# Designing a minibinder against HPr

A histidine that relays a phosphoryl group during bacterial sugar uptake marks the target site on the phosphocarrier protein HPr, here from Actinomycetes. The binder is a helical miniprotein of 93 residues.

Target sequence: MAERKVSVTSEVGLHARPAATFVQTAAKAPFDVTVAKAGGQPVNAKSILSVLALDVRQGESIVIRADGDGAEELLDQLAQIASAS

Starting binder: SEFLSEEEMLEVLEELKAEMERRAKRRIARKIKRLREEDPDFTDESAEREIKSFKEDLREFKKNVRKERHRFKTKKEFEKSVLEAFDRFLEGQ

Folding the sequences together gives this model.
Amino acid sequence: MAERKVSVTSEVGLHARPAATFVQTAAKAPFDVTVAKAGGQPVNAKSILSVLALDVRQGESIVIRADGDGAEELLDQLAQIASAS
Amino acid sequence: SEFLSEEEMLEVLEELKAEMERRAKRRIARKIKRLREEDPDFTDESAEREIKSFKEDLREFKKNVRKERHRFKTKKEFEKSVLEAFDRFLEGQ
Repeated sequence: MAERKVSVTSEVGLHARPAATFVQTAAKAPFDVTVAKAGGQPVNAKSILSVLALDVRQGESIVIRADGDGAEELLDQLAQIASAS
Repeated sequence: SEFLSEEEMLEVLEELKAEMERRAKRRIARKIKRLREEDPDFTDESAEREIKSFKEDLREFKKNVRKERHRFKTKKEFEKSVLEAFDRFLEGQ
């Protein structure tokens, strides 16, 4: 089980194009990927509806979890997407 | 089975089509108006690029939504979730 805590620095938060890119990247993984706001319940990171419903705003932190071959590399990619501006 | 069928999903999306189109048109129009007011060098080519980018993002949003019907048991739950997510999508434009 790999885990990454990320501060979302995108001006739009995890919405719009950053959210779409995040979900598309997670969806390529052959294993489950979850994302949660700090202290919140995890949701399926492969679901655009779930990710948008988290309502992650600029400056908030998320926790991304995955388990499988290549999970750390995926978490690096997802963290980069969430922290890009 | 007990989750939303493809037919039920398409019915909801068709019912939402006009409202989503109205909101999308209003959003891109407001964005273009603001960009023209804020930037004296904003061109018609700039507006075309913004509209094209918005349409590409909207197409991708709709494509991803169609993958989610199995997460819902009723049309009302799906409809509410799609509209809420669409509002979030528009906020980032």

All structures and binding outcomes here are computational estimates, and none has been measured. Each mutant is compared with the parent sequence, meaning the best design so far.

## D57W

Binder Asp57, in helix 2, becomes tryptophan. Its contacts are unknown, since the starting design has no reliable placement on HPr. The mutant is level with the parent sequence by the score and is not kept. Its placement is equally uncertain, so it says little about this position.

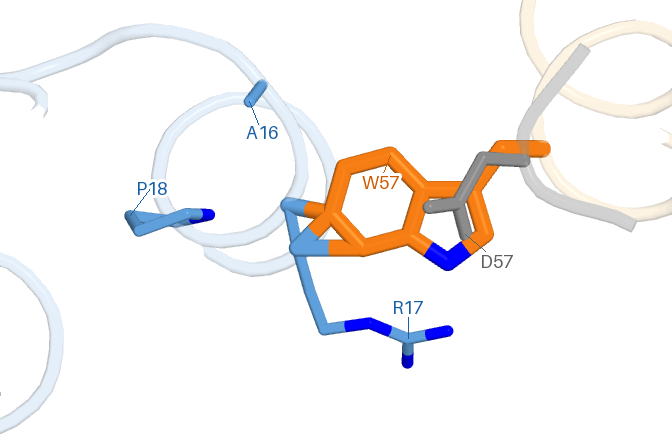
D57W beside target Ala16, Arg17 and Pro18, with the old side chain gray, the new one orange and target residues blue. Each close-up shows one of several predicted models, with close polar atoms joined by dashes; the text counts only contacts that most of the models share.

## N64E

Binder Asn64, also in helix 2 and without assignable contacts, becomes glutamate. This replacement is expected to enhance affinity, and the mutant becomes the parent sequence. The model now settles on a pose in which Glu64 hydrogen-bonds to target Gln24 and rests against Gln24 and Ile48. The longer side chain probably helps by reaching both.

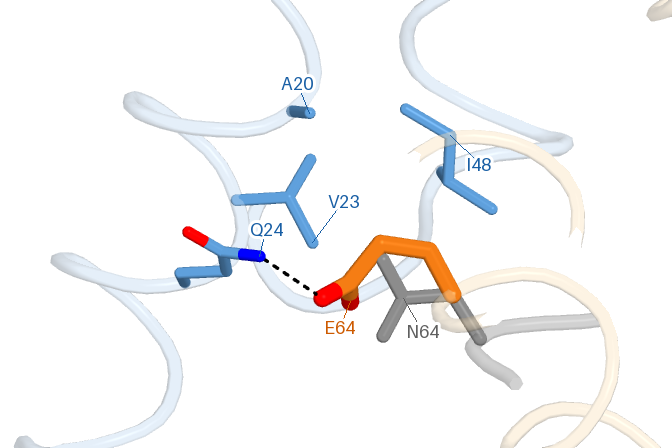
N64E with target Ala20, Val23, Gln24 and Ile48.

## S81G

Binder Ser81 in helix 3, which grazes target Leu49, becomes glycine. The mutant is inferior by the score and is dropped. Its pose is no longer reliable, perhaps because glycine loosens the helix and offers Leu49 no side chain.

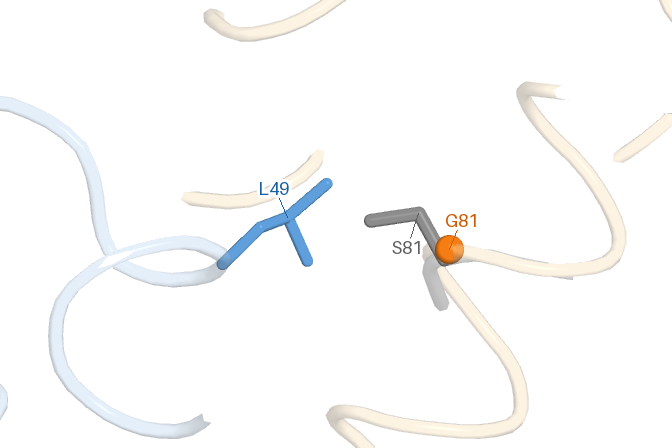
S81G beside target Leu49.

## F61M/A85M

Two binder residues become methionine: Phe61 in helix 2, which lies against target Leu52, and Ala85 in helix 3, which touches Leu49 and Leu52. Together they are predicted to destabilize the complex severely and are rejected. No dependable pose remains. Losing the rigid ring or crowding the alanine's space could each be responsible.

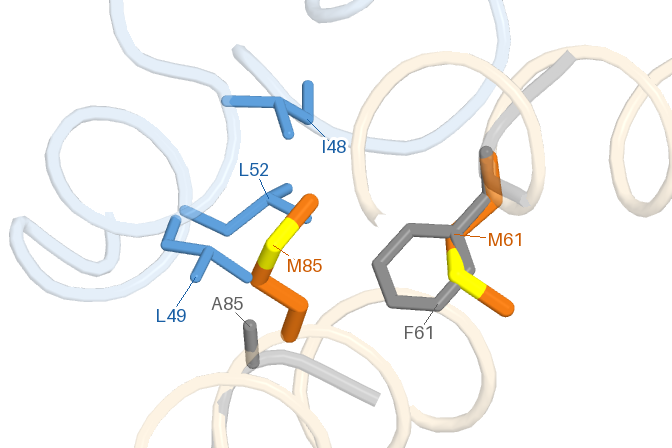
F61M/A85M laid onto the parent's pose, with target Ile48, Leu49 and Leu52.

## E56A

Alanine replaces binder Glu56 in helix 2, which forms a salt bridge with target Arg17. Affinity is expected to stay about the same, and the parent sequence stands. Ala56 makes no lasting target contact, which suggests that this bridge contributes little.

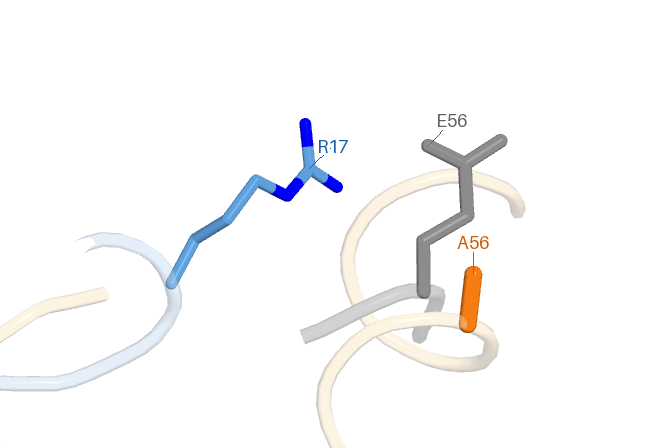
E56A beside target Arg17.

## E68N/Q93R

Binder Glu68, in the loop after helix 2, becomes asparagine, and the terminal Gln93, which brushes target Ala16, becomes arginine. Glu68 hydrogen-bonds to target Ser47 and the Ile48 backbone, and lies against residues 47 to 49. The mutant is far inferior by the score and is discarded. The model cannot place it with confidence. Losing the charge at 68 is a plausible cause, though the two replacements are not separated.

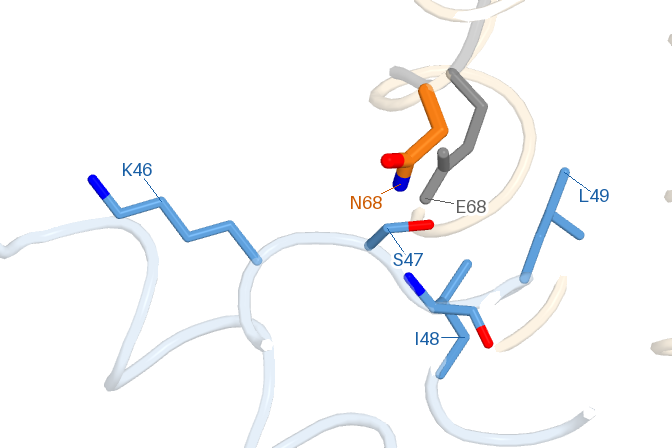
E68N laid onto the parent's pose, with target Lys46, Ser47, Ile48 and Leu49.

## F61W

Binder Phe61, in contact with target Leu52, becomes tryptophan. A large reduction in affinity is expected, so phenylalanine stays. The pose becomes uncertain. Aromatic character alone seems insufficient, and the larger ring may not fit.

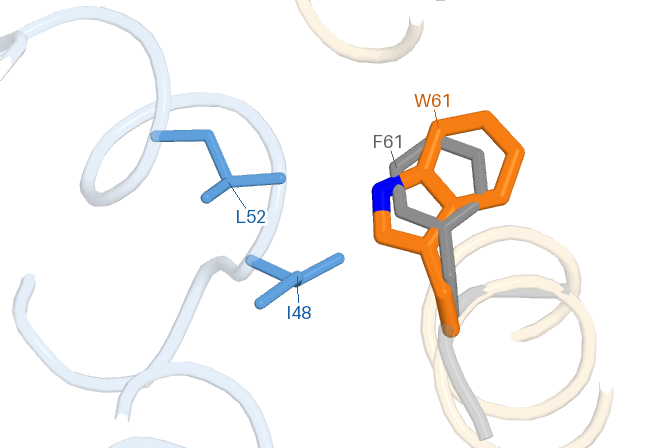
F61W with target Ile48 and Leu52.

## F61Q/E91A

Glutamine replaces binder Phe61 next to target Leu52, and alanine replaces Glu91 in helix 3. Glu91 pairs with target Arg57 but also lies near the like charge of Asp55. The mutant is predicted to destabilize the complex greatly and is set aside. It has no trustworthy pose. A polar amide should suit Leu52 poorly, but the lost salt bridge may also matter.

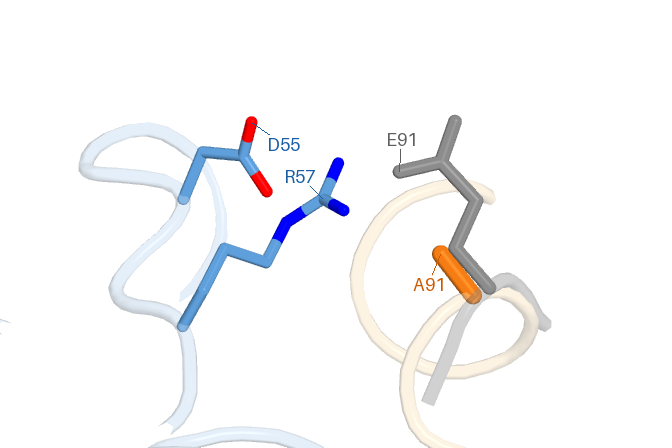
E91A laid onto the parent's pose, with target Asp55 and Arg57.

## R88E

Binder Arg88 in helix 3 touches target Leu52 and forms a salt bridge with Asp55. With glutamate there, the mutant is comparable by the score, and the parent sequence is retained. The pose changes, however: Glu88 lies against target Ala16, Arg17 and Ala20, with a salt bridge to Arg17 and a hydrogen bond to its backbone. The reversed charge apparently finds another partner, so the tie does not show that the original contacts are dispensable.

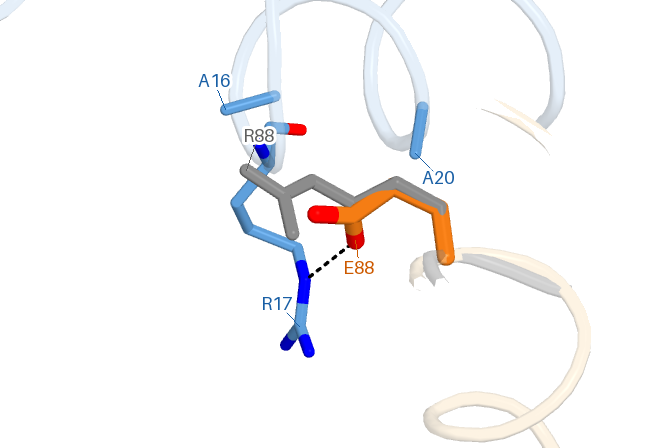
R88E with the old binder laid onto the new pose, near target Ala16, Arg17 and Ala20.

## E68D

Binder Glu68, which bonds to target Ser47 and the Ile48 backbone, is shortened to aspartate. The replacement is predicted to stabilize the complex and enters the parent sequence. Asp68 keeps both hydrogen bonds and adds one to the Leu49 backbone, while no longer packing against Ile48. Backbone NH groups at the start of a helix welcome a carboxylate, and the shorter side chain probably positions it better.

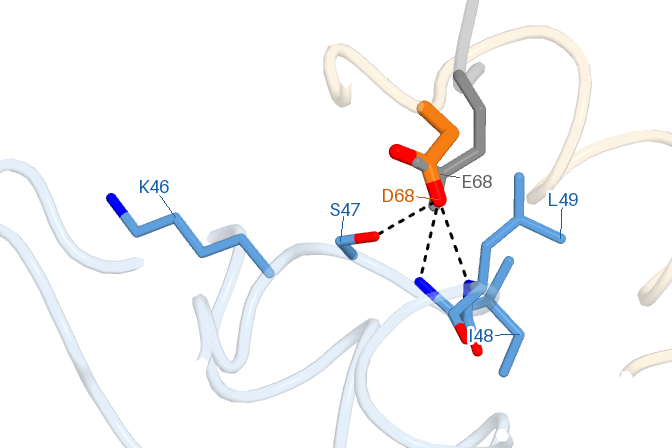
E68D with target Lys46, Ser47, Ile48 and Leu49.

## R88L

Leucine replaces binder Arg88. In the current parent sequence, this arginine touches target His15 and Leu52, pairs with Asp55 and hydrogen-bonds to the Leu52 and Ala53 backbone. The replacement is expected to reduce affinity and is not adopted. Leu88 contacts only His15, by packing and a backbone hydrogen bond. It likely loses out because it cannot reproduce arginine's polar network or form an alternative salt bridge as glutamate does.

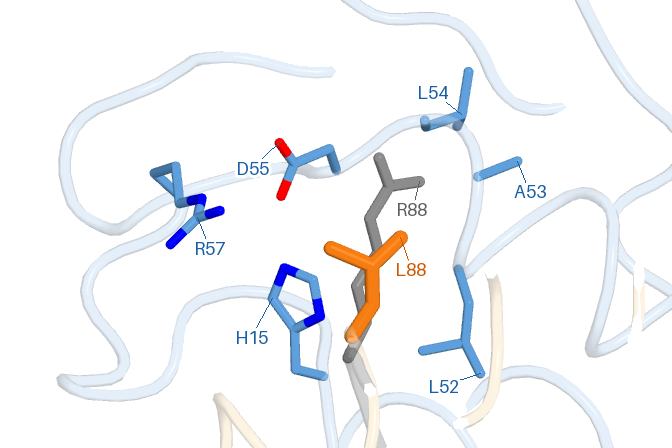
R88L with target His15, Leu52, Ala53, Leu54, Asp55 and Arg57.

## E77A

Binder Glu77 in helix 3, which has no persistent target contact, becomes alanine. By the score the mutant is inferior, and Glu77 stays. Ala77 is also out of contact, but binder Phe61 loses the packing it makes with target Ile48 in the parent sequence. The effect seems indirect, and the contacts do not reveal how it arises.

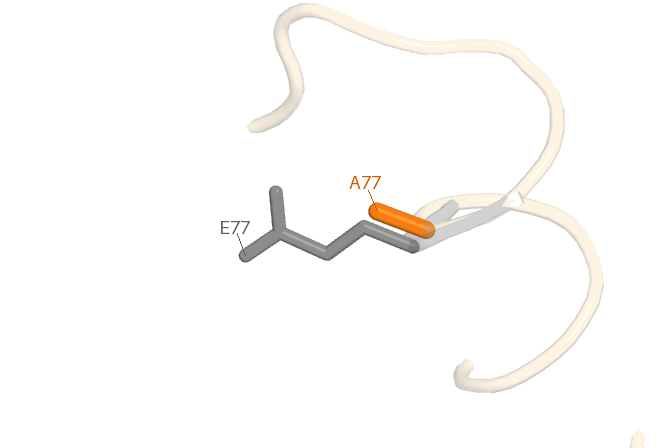
E77A, with no target residue close enough to be drawn.

## D68Q

Glutamine replaces binder Asp68, the loop residue bonded to target Ser47 and the backbone of Ile48 and Leu49. Strong destabilization of the complex is predicted, so aspartate remains. No reliable pose survives. Glutamate, of similar length, supports a pose here, so the missing negative charge is the likelier cause. That also fits the result for E68N/Q93R.

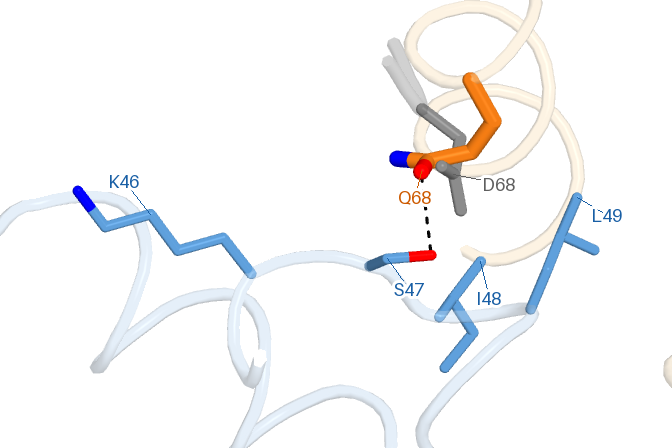
D68Q with target Lys46, Ser47, Ile48 and Leu49.

## K63R/F78Y

Binder Lys63 in helix 2, with no regular target contact, becomes arginine, and Phe78 in helix 3, which skims target Leu49, becomes tyrosine. The pair is expected to reduce affinity sharply and is rejected. Arg63 grazes target Gln24, Tyr78 still skims Leu49, and binder Arg71 gains contacts with Ser47 and Ser50. Meanwhile binder Phe61 stops packing against Ile48, and Glu64 against Gln24. Helix 2 may sit less snugly, though neither replacement can be singled out.

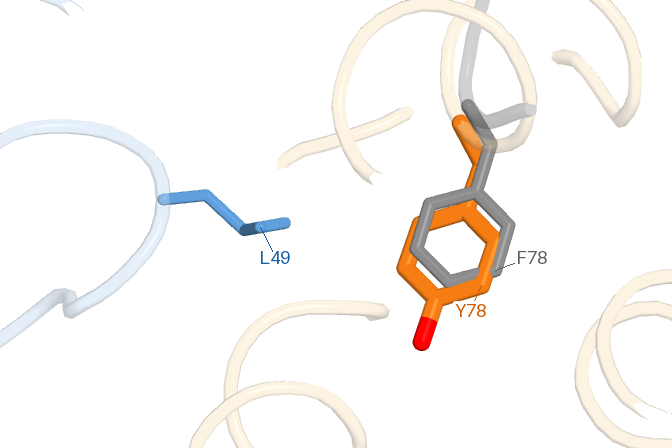
F78Y beside target Leu49.

## A29R/E64L

Binder Ala29 in helix 1, which makes no lasting target contact, becomes arginine. Glu64, which hydrogen-bonds to target Gln24 and touches Ile48, becomes leucine. This mutant is far superior by the score and becomes the parent sequence. Leu64 gives up the hydrogen bond but packs against Ala20 as well as Gln24 and Ile48, while Arg29 stays out of contact. A largely nonpolar patch plausibly prefers leucine, although an indirect contribution from Arg29 cannot be excluded.

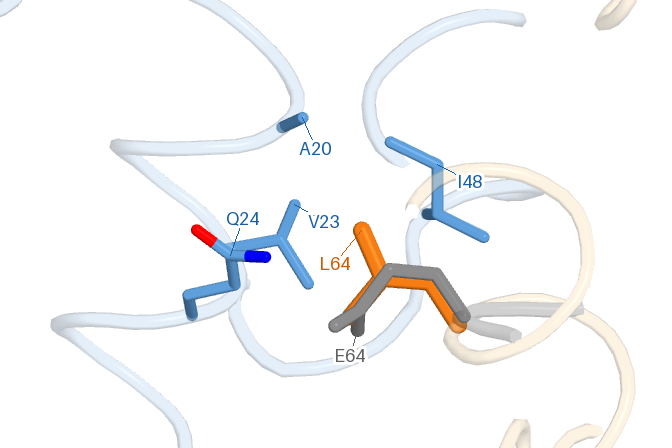
E64L with target Ala20, Val23, Gln24 and Ile48.

## V65A/S81A

Alanine replaces binder Val65 in helix 2, which lightly touches target Ile48 and Leu49, and Ser81, which grazes Leu49. The combination is predicted to destabilize the complex and is not carried forward. Ala65 brushes only Ile48, and Ala81 still grazes Leu49. Thinner packing around Leu49 or loss of the serine hydroxyl might explain it.

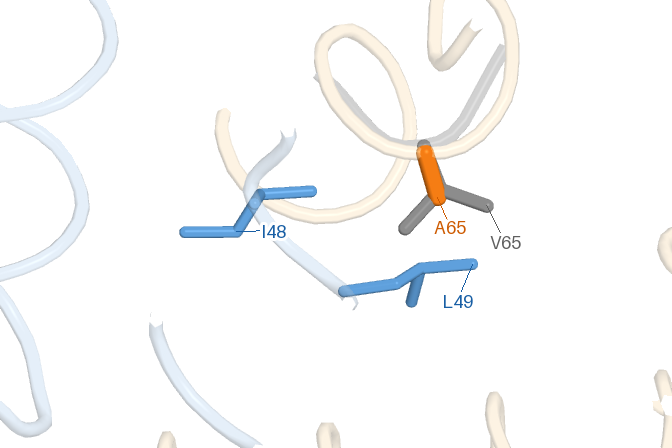
V65A with target Ile48 and Leu49.

## The resulting design

The best design is the A29R/E64L mutant, which differs from the start by A29R/N64L/E68D. It is far superior to the start by the score, and its interface is predicted with confidence.

Final binder: SEFLSEEEMLEVLEELKAEMERRAKRRIRRKIKRLREEDPDFTDESAEREIKSFKEDLREFKKLVRKDRHRFKTKKEFEKSVLEAFDRFLEGQ

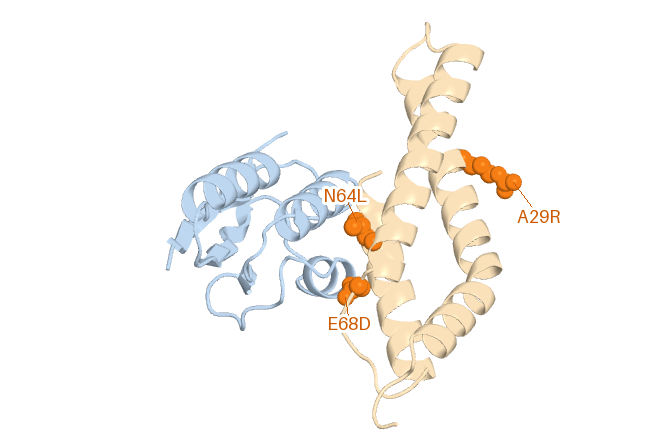
The final complex, with the target pale blue, the binder pale orange and side chains that differ from the start as orange spheres.

## What HPr wants from a binder

The predictions favor close nonpolar packing around target Ile48, Leu49 and Leu52. Binder Phe61 covers Ile48 and Leu52, Ala85 meets Leu49 and Leu52, and Phe72, Phe78 and Val82 surround Leu49. Leucine at binder position 64 appears to suit the neighboring patch of Ala20, Gln24 and Ile48.

They also favor two polar anchors: a carboxylate at binder position 68, preferably aspartate, against target Ser47 and the following backbone, and arginine at 88 against Asp55 and the Leu52 and Ala53 backbone. Around the rim, binder Ser53 and Asp57 engage target Arg17, Glu60 bonds to Gln24, Phe89 touches Ala16 and Glu91 pairs with Arg57, though their individual value is not established.

The modelled outcomes argue against neutral amides at binder position 68, leucine at 88, glycine at 81 and any of the tested substitutes for Phe61, of which only tryptophan is tried alone. They also counsel care with residues such as binder Glu77, which can affect predicted affinity without steadily touching HPr.